Q: How does a nanobody grip a site that pairs the exposed backbone of a beta strand with a methionine-rich stretch of helix? One calls for well-aligned hydrogen bonds, the other for nonpolar cover. The target is a type VII secretion protein from Streptococcus, or possibly one domain of it.

Target sequence: MKIITVGIKWREQIYDLKLPTQVSFKRVKELICESFSMMNQELPSHFDLQVTNKSIVFYDDDQIADFPLGNGDQLEIVGRKK

Starting nanobody: QVQLQESGGGLVQAGGSLRLSCAASGRTSSLKVMGWFRQAPGKEREFVAAINLGSGNTYDADSVKGRFAISRDNAKNTVYLQMNSLKPEDTAVYYCAAVDVYFGGRGPEFYDYWGQGTQVTVSS

Structure prediction before any mutation:
């Protein structure tokens, strides 16, 4: 299984996280929530990810490995109303 | 960069207890998570327990919940696995693992540093 290390931006802070890539976008959001829970941070119940400097839009069933996302990329958690 | 050394394994009768130790040396100040995995003959390496070195929060596999407890001493370079109510099914090589980046999930693929392993054998 391929693992990448990315920066995740949330509330003016950037957190380095390891993420698997052979999973759906829905699954990777769950794993990000687990990681943030380890850091005593609670994320919104519904959120999207924006990839800095890349034109990538994820839908829940997309496989992360199909996109040009790699080590050193930065993603931002953007909240959604729900 | 980081070396891990397990100790405390051995032979114990079912229902008994053991305490494993894992000493970390080298560039340990950046470590975020330490944990224990085990591997029985013919099986894949499985998650046992982990501790967040920043918060002290612990995480246990369902198969050992209530019987095993991971902890850290005040020196922060050593973690322990207290194993109580041991069963023959707990027989395995136990590995200490560590990583300097947080992650979601429980798989061994997230850990970069590994010890050599210590044998635990539980006789019936």
């Amino acid at each position: 299984m391929k693992i990448i290390t990315v920066g995740i931006k949330w509330r003016e802070q950037i957190y380095d996280l390891k993420l698997p890539t052979q999973v759906s976008f829905k699954r990777v959001k769950e794993l990000i929530c687990e990681s943030f829970s380890m850091m005593n941070q609670e994320l919104p119940s519904h959120f999207d990810l924006q990839v800095t400097n890349k034109s990538i839009v994820f839908y829940d069933d997309d496989q992360i490995a199909d996109f040009p996302l790699g080590n050193g990329d930065q993603l931002e958690i953007v909240g959604r109303k729900k | 960069q980081v070396q891990l050394q397990e100790s405390g394994g051995g032979l114990v009768q079912a229902g008994g207890s053991l305490r494993l130790s894992c000493a970390a040396s080298g560039r340990t100040s950046s470590l975020k998570v330490m944990g224990w995995f085990r591997q029985a003959p013919g099986k894949e390496r499985e998650f046992v327990a982990a501790i967040n070195l920043g918060s002290g929060n612990t995480y246990d596999a369902d198969s050992v919940k209530g019987r095993f407890a991971i902890s850290r001493d005040n020196a922060k370079n050593t973690v322990y696995l207290q194993m109580n109510s041991l069963k023959p099914e707990d027989t395995a090589v136990y590995y200490c693992a560590a990583v300097d980046v947080y992650f979601g999930g429980r798989g061994p693929e997230f850990y970069d540093y590994w010890g050599q392993g210590t044998q635990v054998t539980v006789s019936s």

A: The starting design meets the strand with CDR3 and the helix with both CDR2 and CDR3. Target K18 is central, hydrogen-bonding to the binder's backbone and forming a salt bridge with binder D112. All structures and outcomes here come from computation, and nothing has been measured. Numbering runs sequentially along each chain, with no antibody scheme.

Q: Each mutant is compared with the reference, the best design so far. What does G104W do? This CDR3 glycine hydrogen-bonds through its backbone to target S35.

A: It is predicted to be harmful, and the mutant has no reliable bound arrangement. Glycine takes little room and allows unusual backbone angles, so tryptophan may crowd the site or distort the loop.

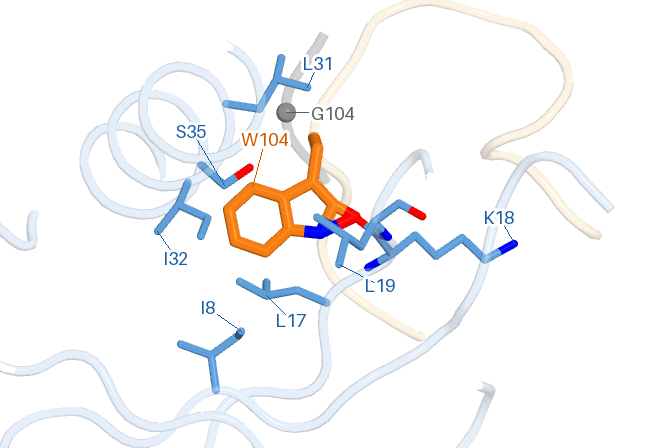
G104W with target L17, K18, L19 and S35 among the residues drawn, showing the old side chain in gray, the new in orange and the target in blue. Here and below, any dashes link polar atoms that lie close in one sampled model; the text follows the consensus of the predictions, so the two can differ.

Q: In the binder's CDR1, V33 only grazes target M38. What about V33E?

A: It is predicted to be harmless, with no clear gain. Glutamate also just brushes M38. Binder N52, S55 and N57 gain contacts around target S37 and M38, while binder G105 loses its hydrogen bond to target E34. The position seems too peripheral to matter much, and valine stays.

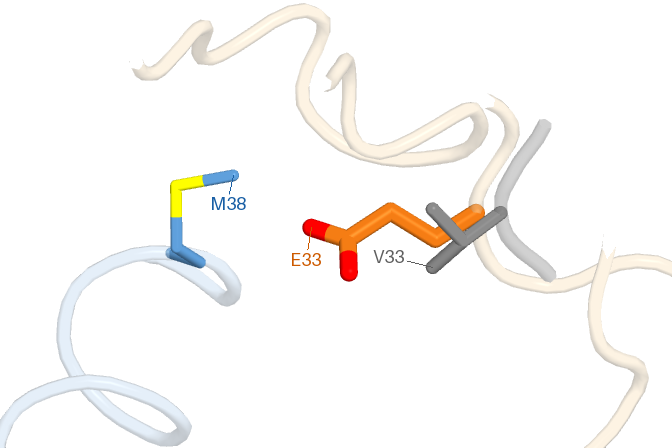
V33E beside target M38.

Q: F110 in CDR3 rests against target I3 and P20, and its backbone hydrogen-bonds to target K18. How does F110L fare?

A: This mutant is predicted to bind far more weakly, and its placement on the target is uncertain. Leucine is hydrophobic too, but probably lacks the reach and flat face to cover both I3 and P20.

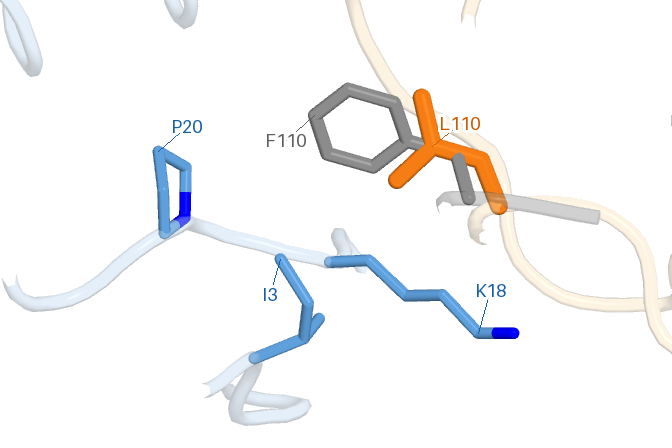
F110L with target I3, K18 and P20.

Q: Binder F103, also in CDR3, lies against target K18 and makes a backbone hydrogen bond to target S35. What happens with F103Y?

A: The substitution is expected to reduce affinity, and no dependable complex emerges. The added hydroxyl may be hard to accommodate between strand and helix.

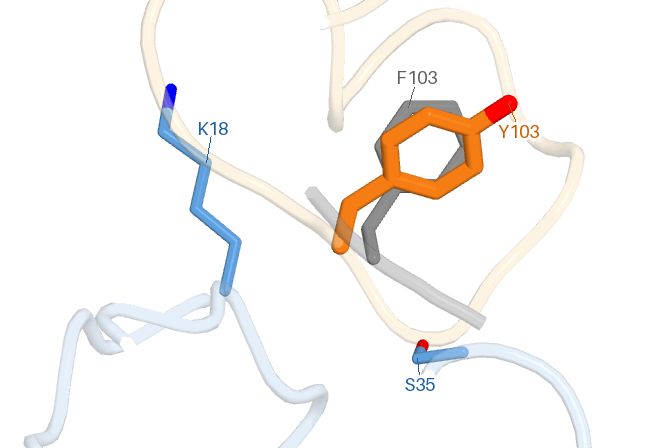
F103Y with target K18 and S35.

Q: Its neighbor Y102 pairs backbone to backbone with target K18 and touches target M39. What if Y102F removes the hydroxyl?

A: That is predicted to be damaging, leaving the binding mode unresolved. The contacts do not explain why, since the hydrogen bond to K18 does not use the hydroxyl.

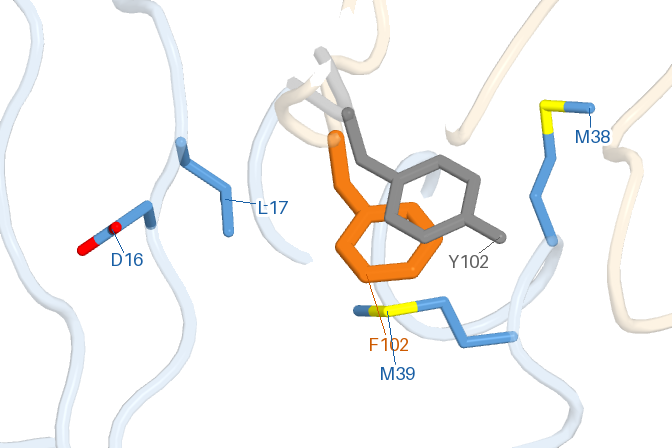
Y102F with target D16, L17, M38 and M39.

Q: And Y102K, replacing the same ring that touches target M39?

A: It is expected to hurt badly, again without a trustworthy complex. Lysine puts a flexible, charged chain beside a nonpolar methionine. Since phenylalanine also falls short, the position appears to want both the ring and the hydroxyl.

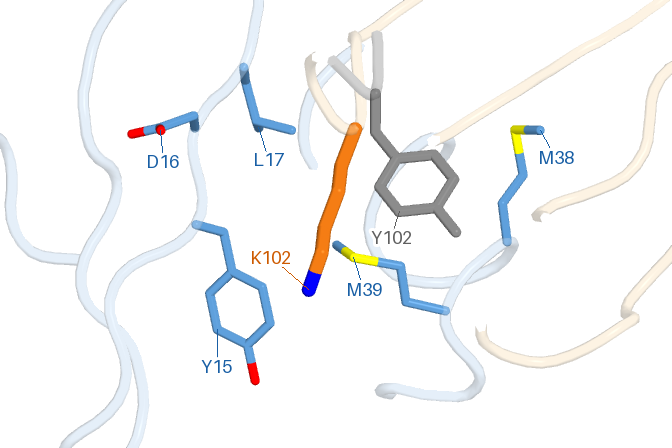
Y102K with target Y15, D16, L17, M38 and M39.

Q: E109 in CDR3 sits against target I3. What does reversing its charge with E109R do?

A: The mutant is predicted to bind more tightly and becomes the reference. Arginine lies against target M1 instead of I3. In CDR2, S55 and N57 gain hydrogen bonds to the backbone of target M38, and N57 also contacts that residue more broadly. No new salt bridge appears, so the gain may come from the longer side chain and a subtle reseating of the nanobody.

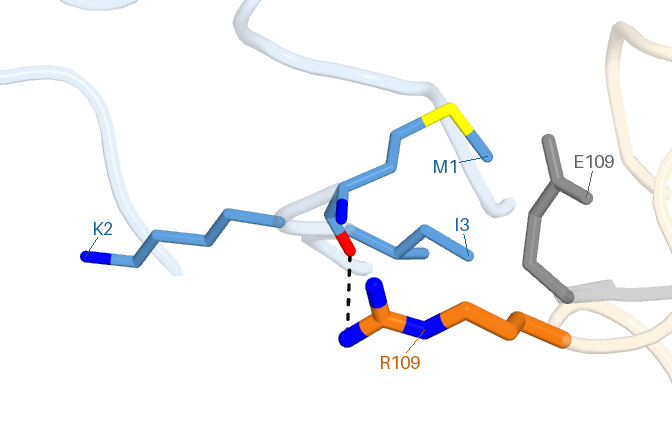
E109R with target M1, K2 and I3.

Q: With R109 in place, binder Y102 still pairs with target K18 and touches target M39. How does Y102F do here?

A: It is predicted to be very harmful, and the mutant cannot be placed with confidence. The preference for tyrosine holds in both backgrounds, though the hydroxyl's role remains unexplained.

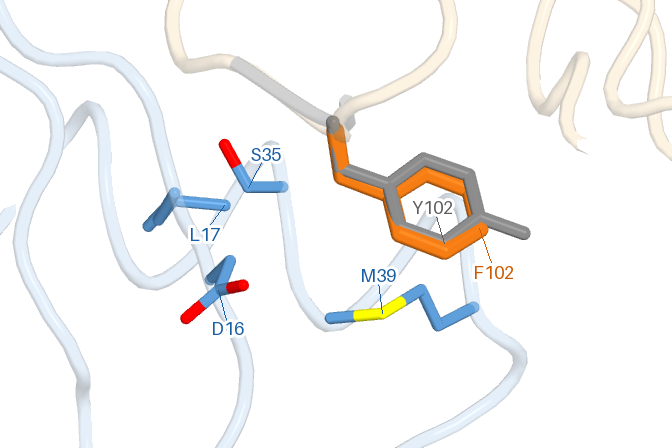
Y102F in the R109 background, with target D16, L17, S35 and M39.

Q: What about F110L on this reference, where the binder's ring covers target I3 and P20?

A: It is expected to reduce affinity sharply, with no settled bound structure. Arginine next door does not compensate, which supports the idea that this patch needs a broad ring.

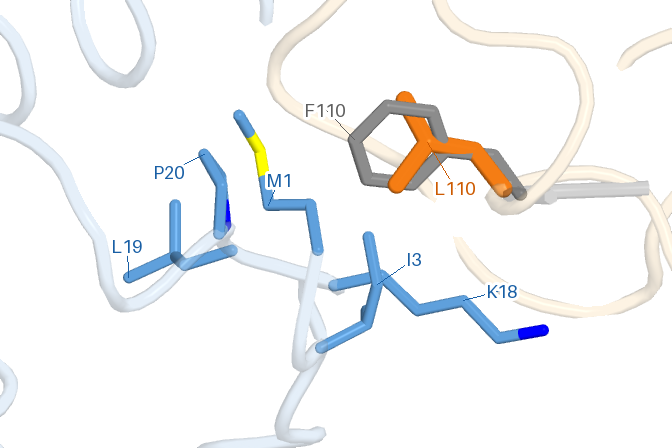
F110L in the R109 background, with target M1, I3, K18, L19 and P20.

Q: And F103Y on the same reference, where the binder's phenylalanine contacts target K18 and S35?

A: This is predicted to be strongly damaging. Tyrosine keeps both contacts, and binder Y102 gains a backbone pairing with target D16, but binder F110 loses its hydrogen bond to K18. The larger, more polar side chain may shift the loop along the strand.

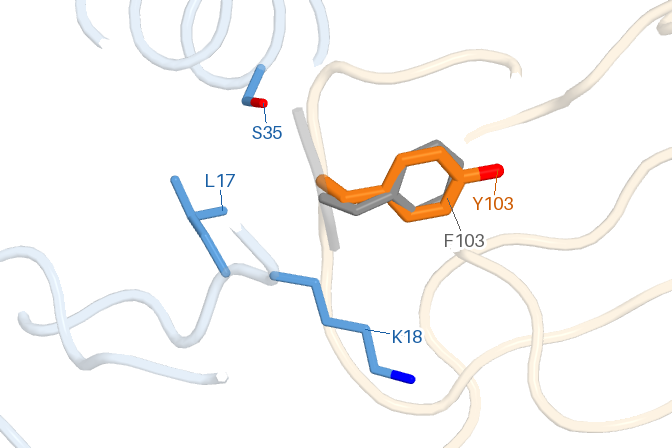
F103Y in the R109 background, with target L17, K18 and S35.

Q: R106 in CDR3 has no lasting contact with the target. What is the effect of R106Q?

A: The mutant is predicted to bind much more weakly. Glutamine makes no stable contact either, and binder N57 loses some of its contact with target M38, which hardly explains so large an effect. Arginine might support the loop's shape or offer longer-range attraction to target E34.

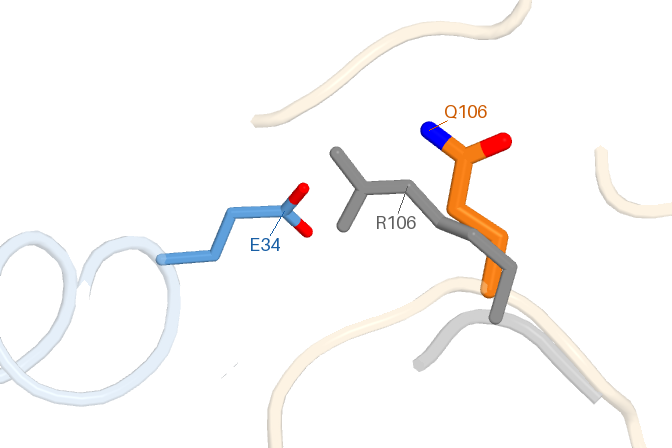
R106Q with target E34.

Q: How does F103I fare, replacing the binder's ring against target K18 while leaving the backbone that bonds to target S35?

A: It is expected to enhance affinity greatly, and the reference now carries F103I+E109R. Isoleucine keeps both contacts. Binder Y102 gains contact with target Y15 and backbone pairing with target D16, while binder V101 lets go of target L17. A compact, beta-branched residue favors strand geometry and may fit better than either ring. Unlike tyrosine, it brings the D16 pairing without sacrificing the bond from binder F110 to K18.

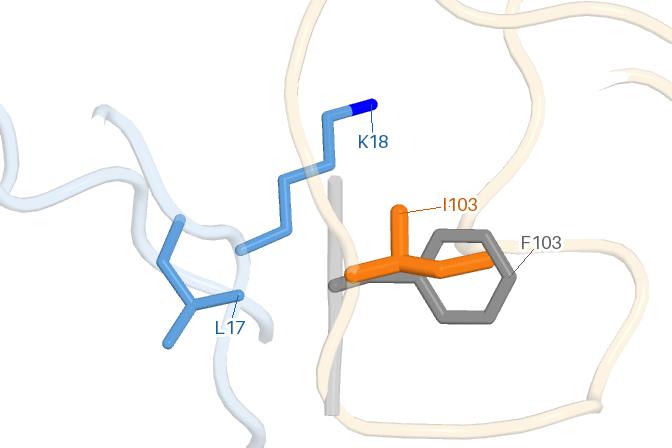
F103I with target L17 and K18.

Q: In CDR2, Y59 leans on target M38. What does Y59H change?

A: It is predicted to be tolerated, leaving things about level. Histidine still meets M38, binder N52 gains contact with it, and binder N57 adds a hydrogen bond to the backbone of target S37. A smaller ring seems adequate, but the extra contacts bring no clear benefit, so tyrosine stays.

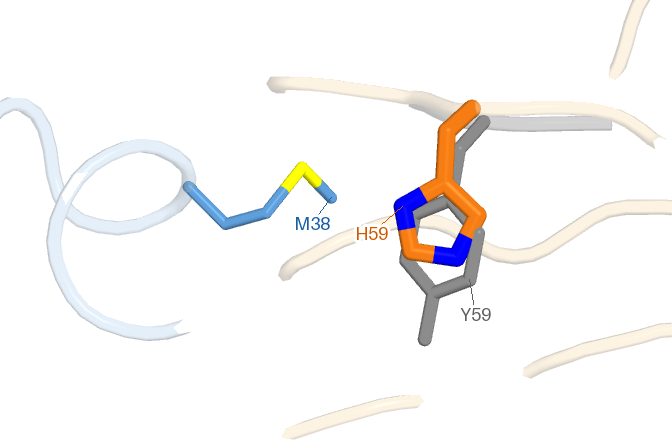
Y59H beside target M38.

Q: N52, also in CDR2, hydrogen-bonds to the backbone of target M38. What about N52Y?

A: That is predicted to be advantageous, and it joins the reference. Tyrosine gives up the original bond, forms one with target S35, and lies across S35, M38 and M39. Methionine sits well against aromatic rings, so the likely benefit is covering the helix's nonpolar face while keeping a polar anchor.

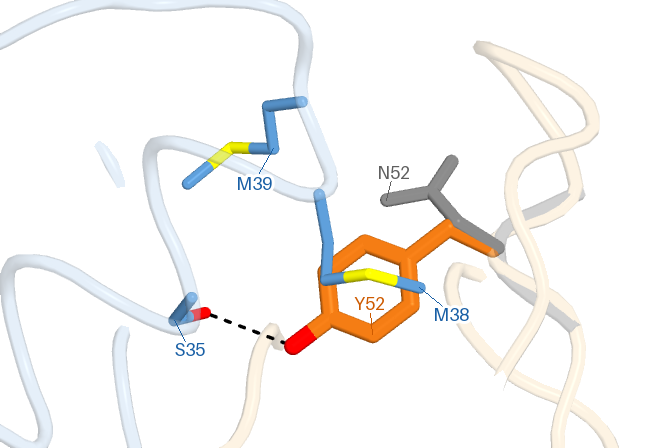
N52Y with target S35, M38 and M39.

Q: With Y52 present, what does Y59W do to the binder residue resting on target M38?

A: It is expected neither to help nor to hurt, and the reference stands. Tryptophan reaches target E34 as well as M38, but binder I103 loses contact with target K18. The two changes may offset each other.

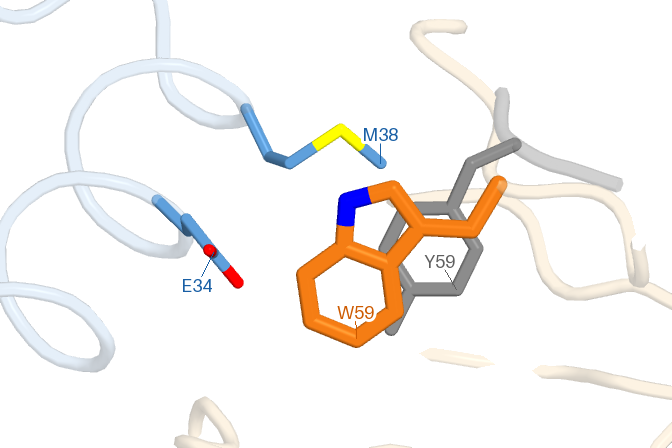
Y59W with target E34 and M38.

Q: And Y59G, which removes that side chain from target M38 altogether?

A: This is predicted to be harmless, though no improvement, so Y59 remains. Glycine scarcely reaches M38. With histidine, tryptophan and glycine all tolerated, this contact seems dispensable, perhaps because other CDR2 residues already cover the methionine.

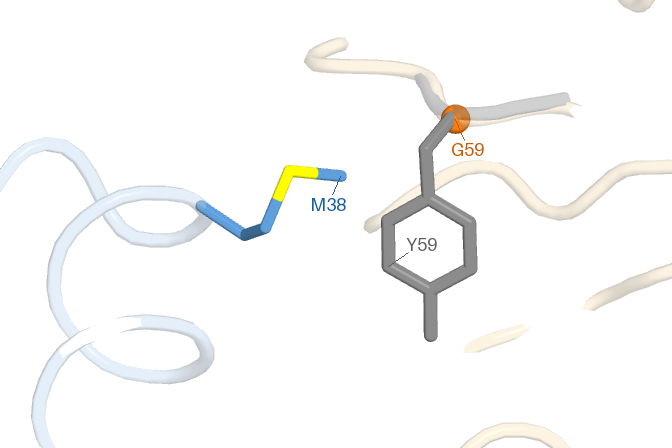
Y59G beside target M38.

Q: Which design comes out best overall?

A: It is N52Y+F103I+E109R, predicted to bind far more tightly than the starting nanobody, with a confidently modelled interface.

Final sequence: QVQLQESGGGLVQAGGSLRLSCAASGRTSSLKVMGWFRQAPGKEREFVAAIYLGSGNTYDADSVKGRFAISRDNAKNTVYLQMNSLKPEDTAVYYCAAVDVYIGGRGPRFYDYWGQGTQVTVSS

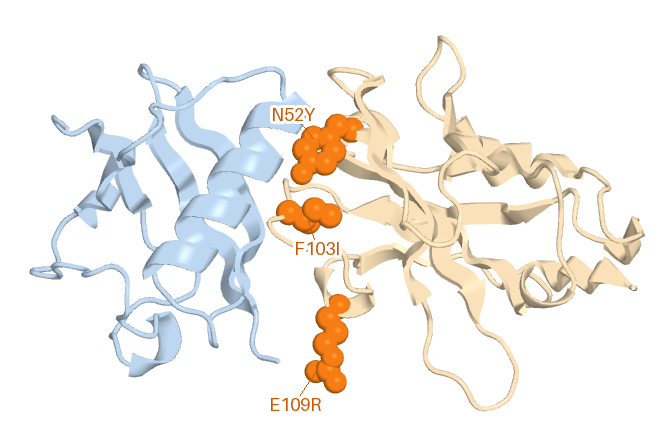
The whole final complex, with the target in pale blue, the binder in pale orange and the side chains that differ from the start as orange spheres.

Q: What does this target want from a binder?

A: The predictions favor a CDR3 that pairs with the target's strand. In the final design, binder Y102 bonds to the backbone of target D16 and K18. Binder G104 and F110 also hydrogen-bond to K18, and D112 makes the salt bridge. The preferred binder side chains are tyrosine at 102, compact and nonpolar isoleucine at 103, glycine at 104, and phenylalanine at 110 to cover target M1, I3, L19 and P20. Arginine is favored at 106 and 109, although neither has a steady contact in the final complex.

On the target's helix, the predictions favor tyrosine at binder position 52 across S35, M38 and M39, with the small polar binder residues S55 and N57 bonding to the M38 backbone. Binder positions 33 and 59 appear permissive. They argue against bulk at 104, tyrosine at 103, phenylalanine or lysine at 102, leucine at 110 and glutamine at 106, even where the substitution looks conservative.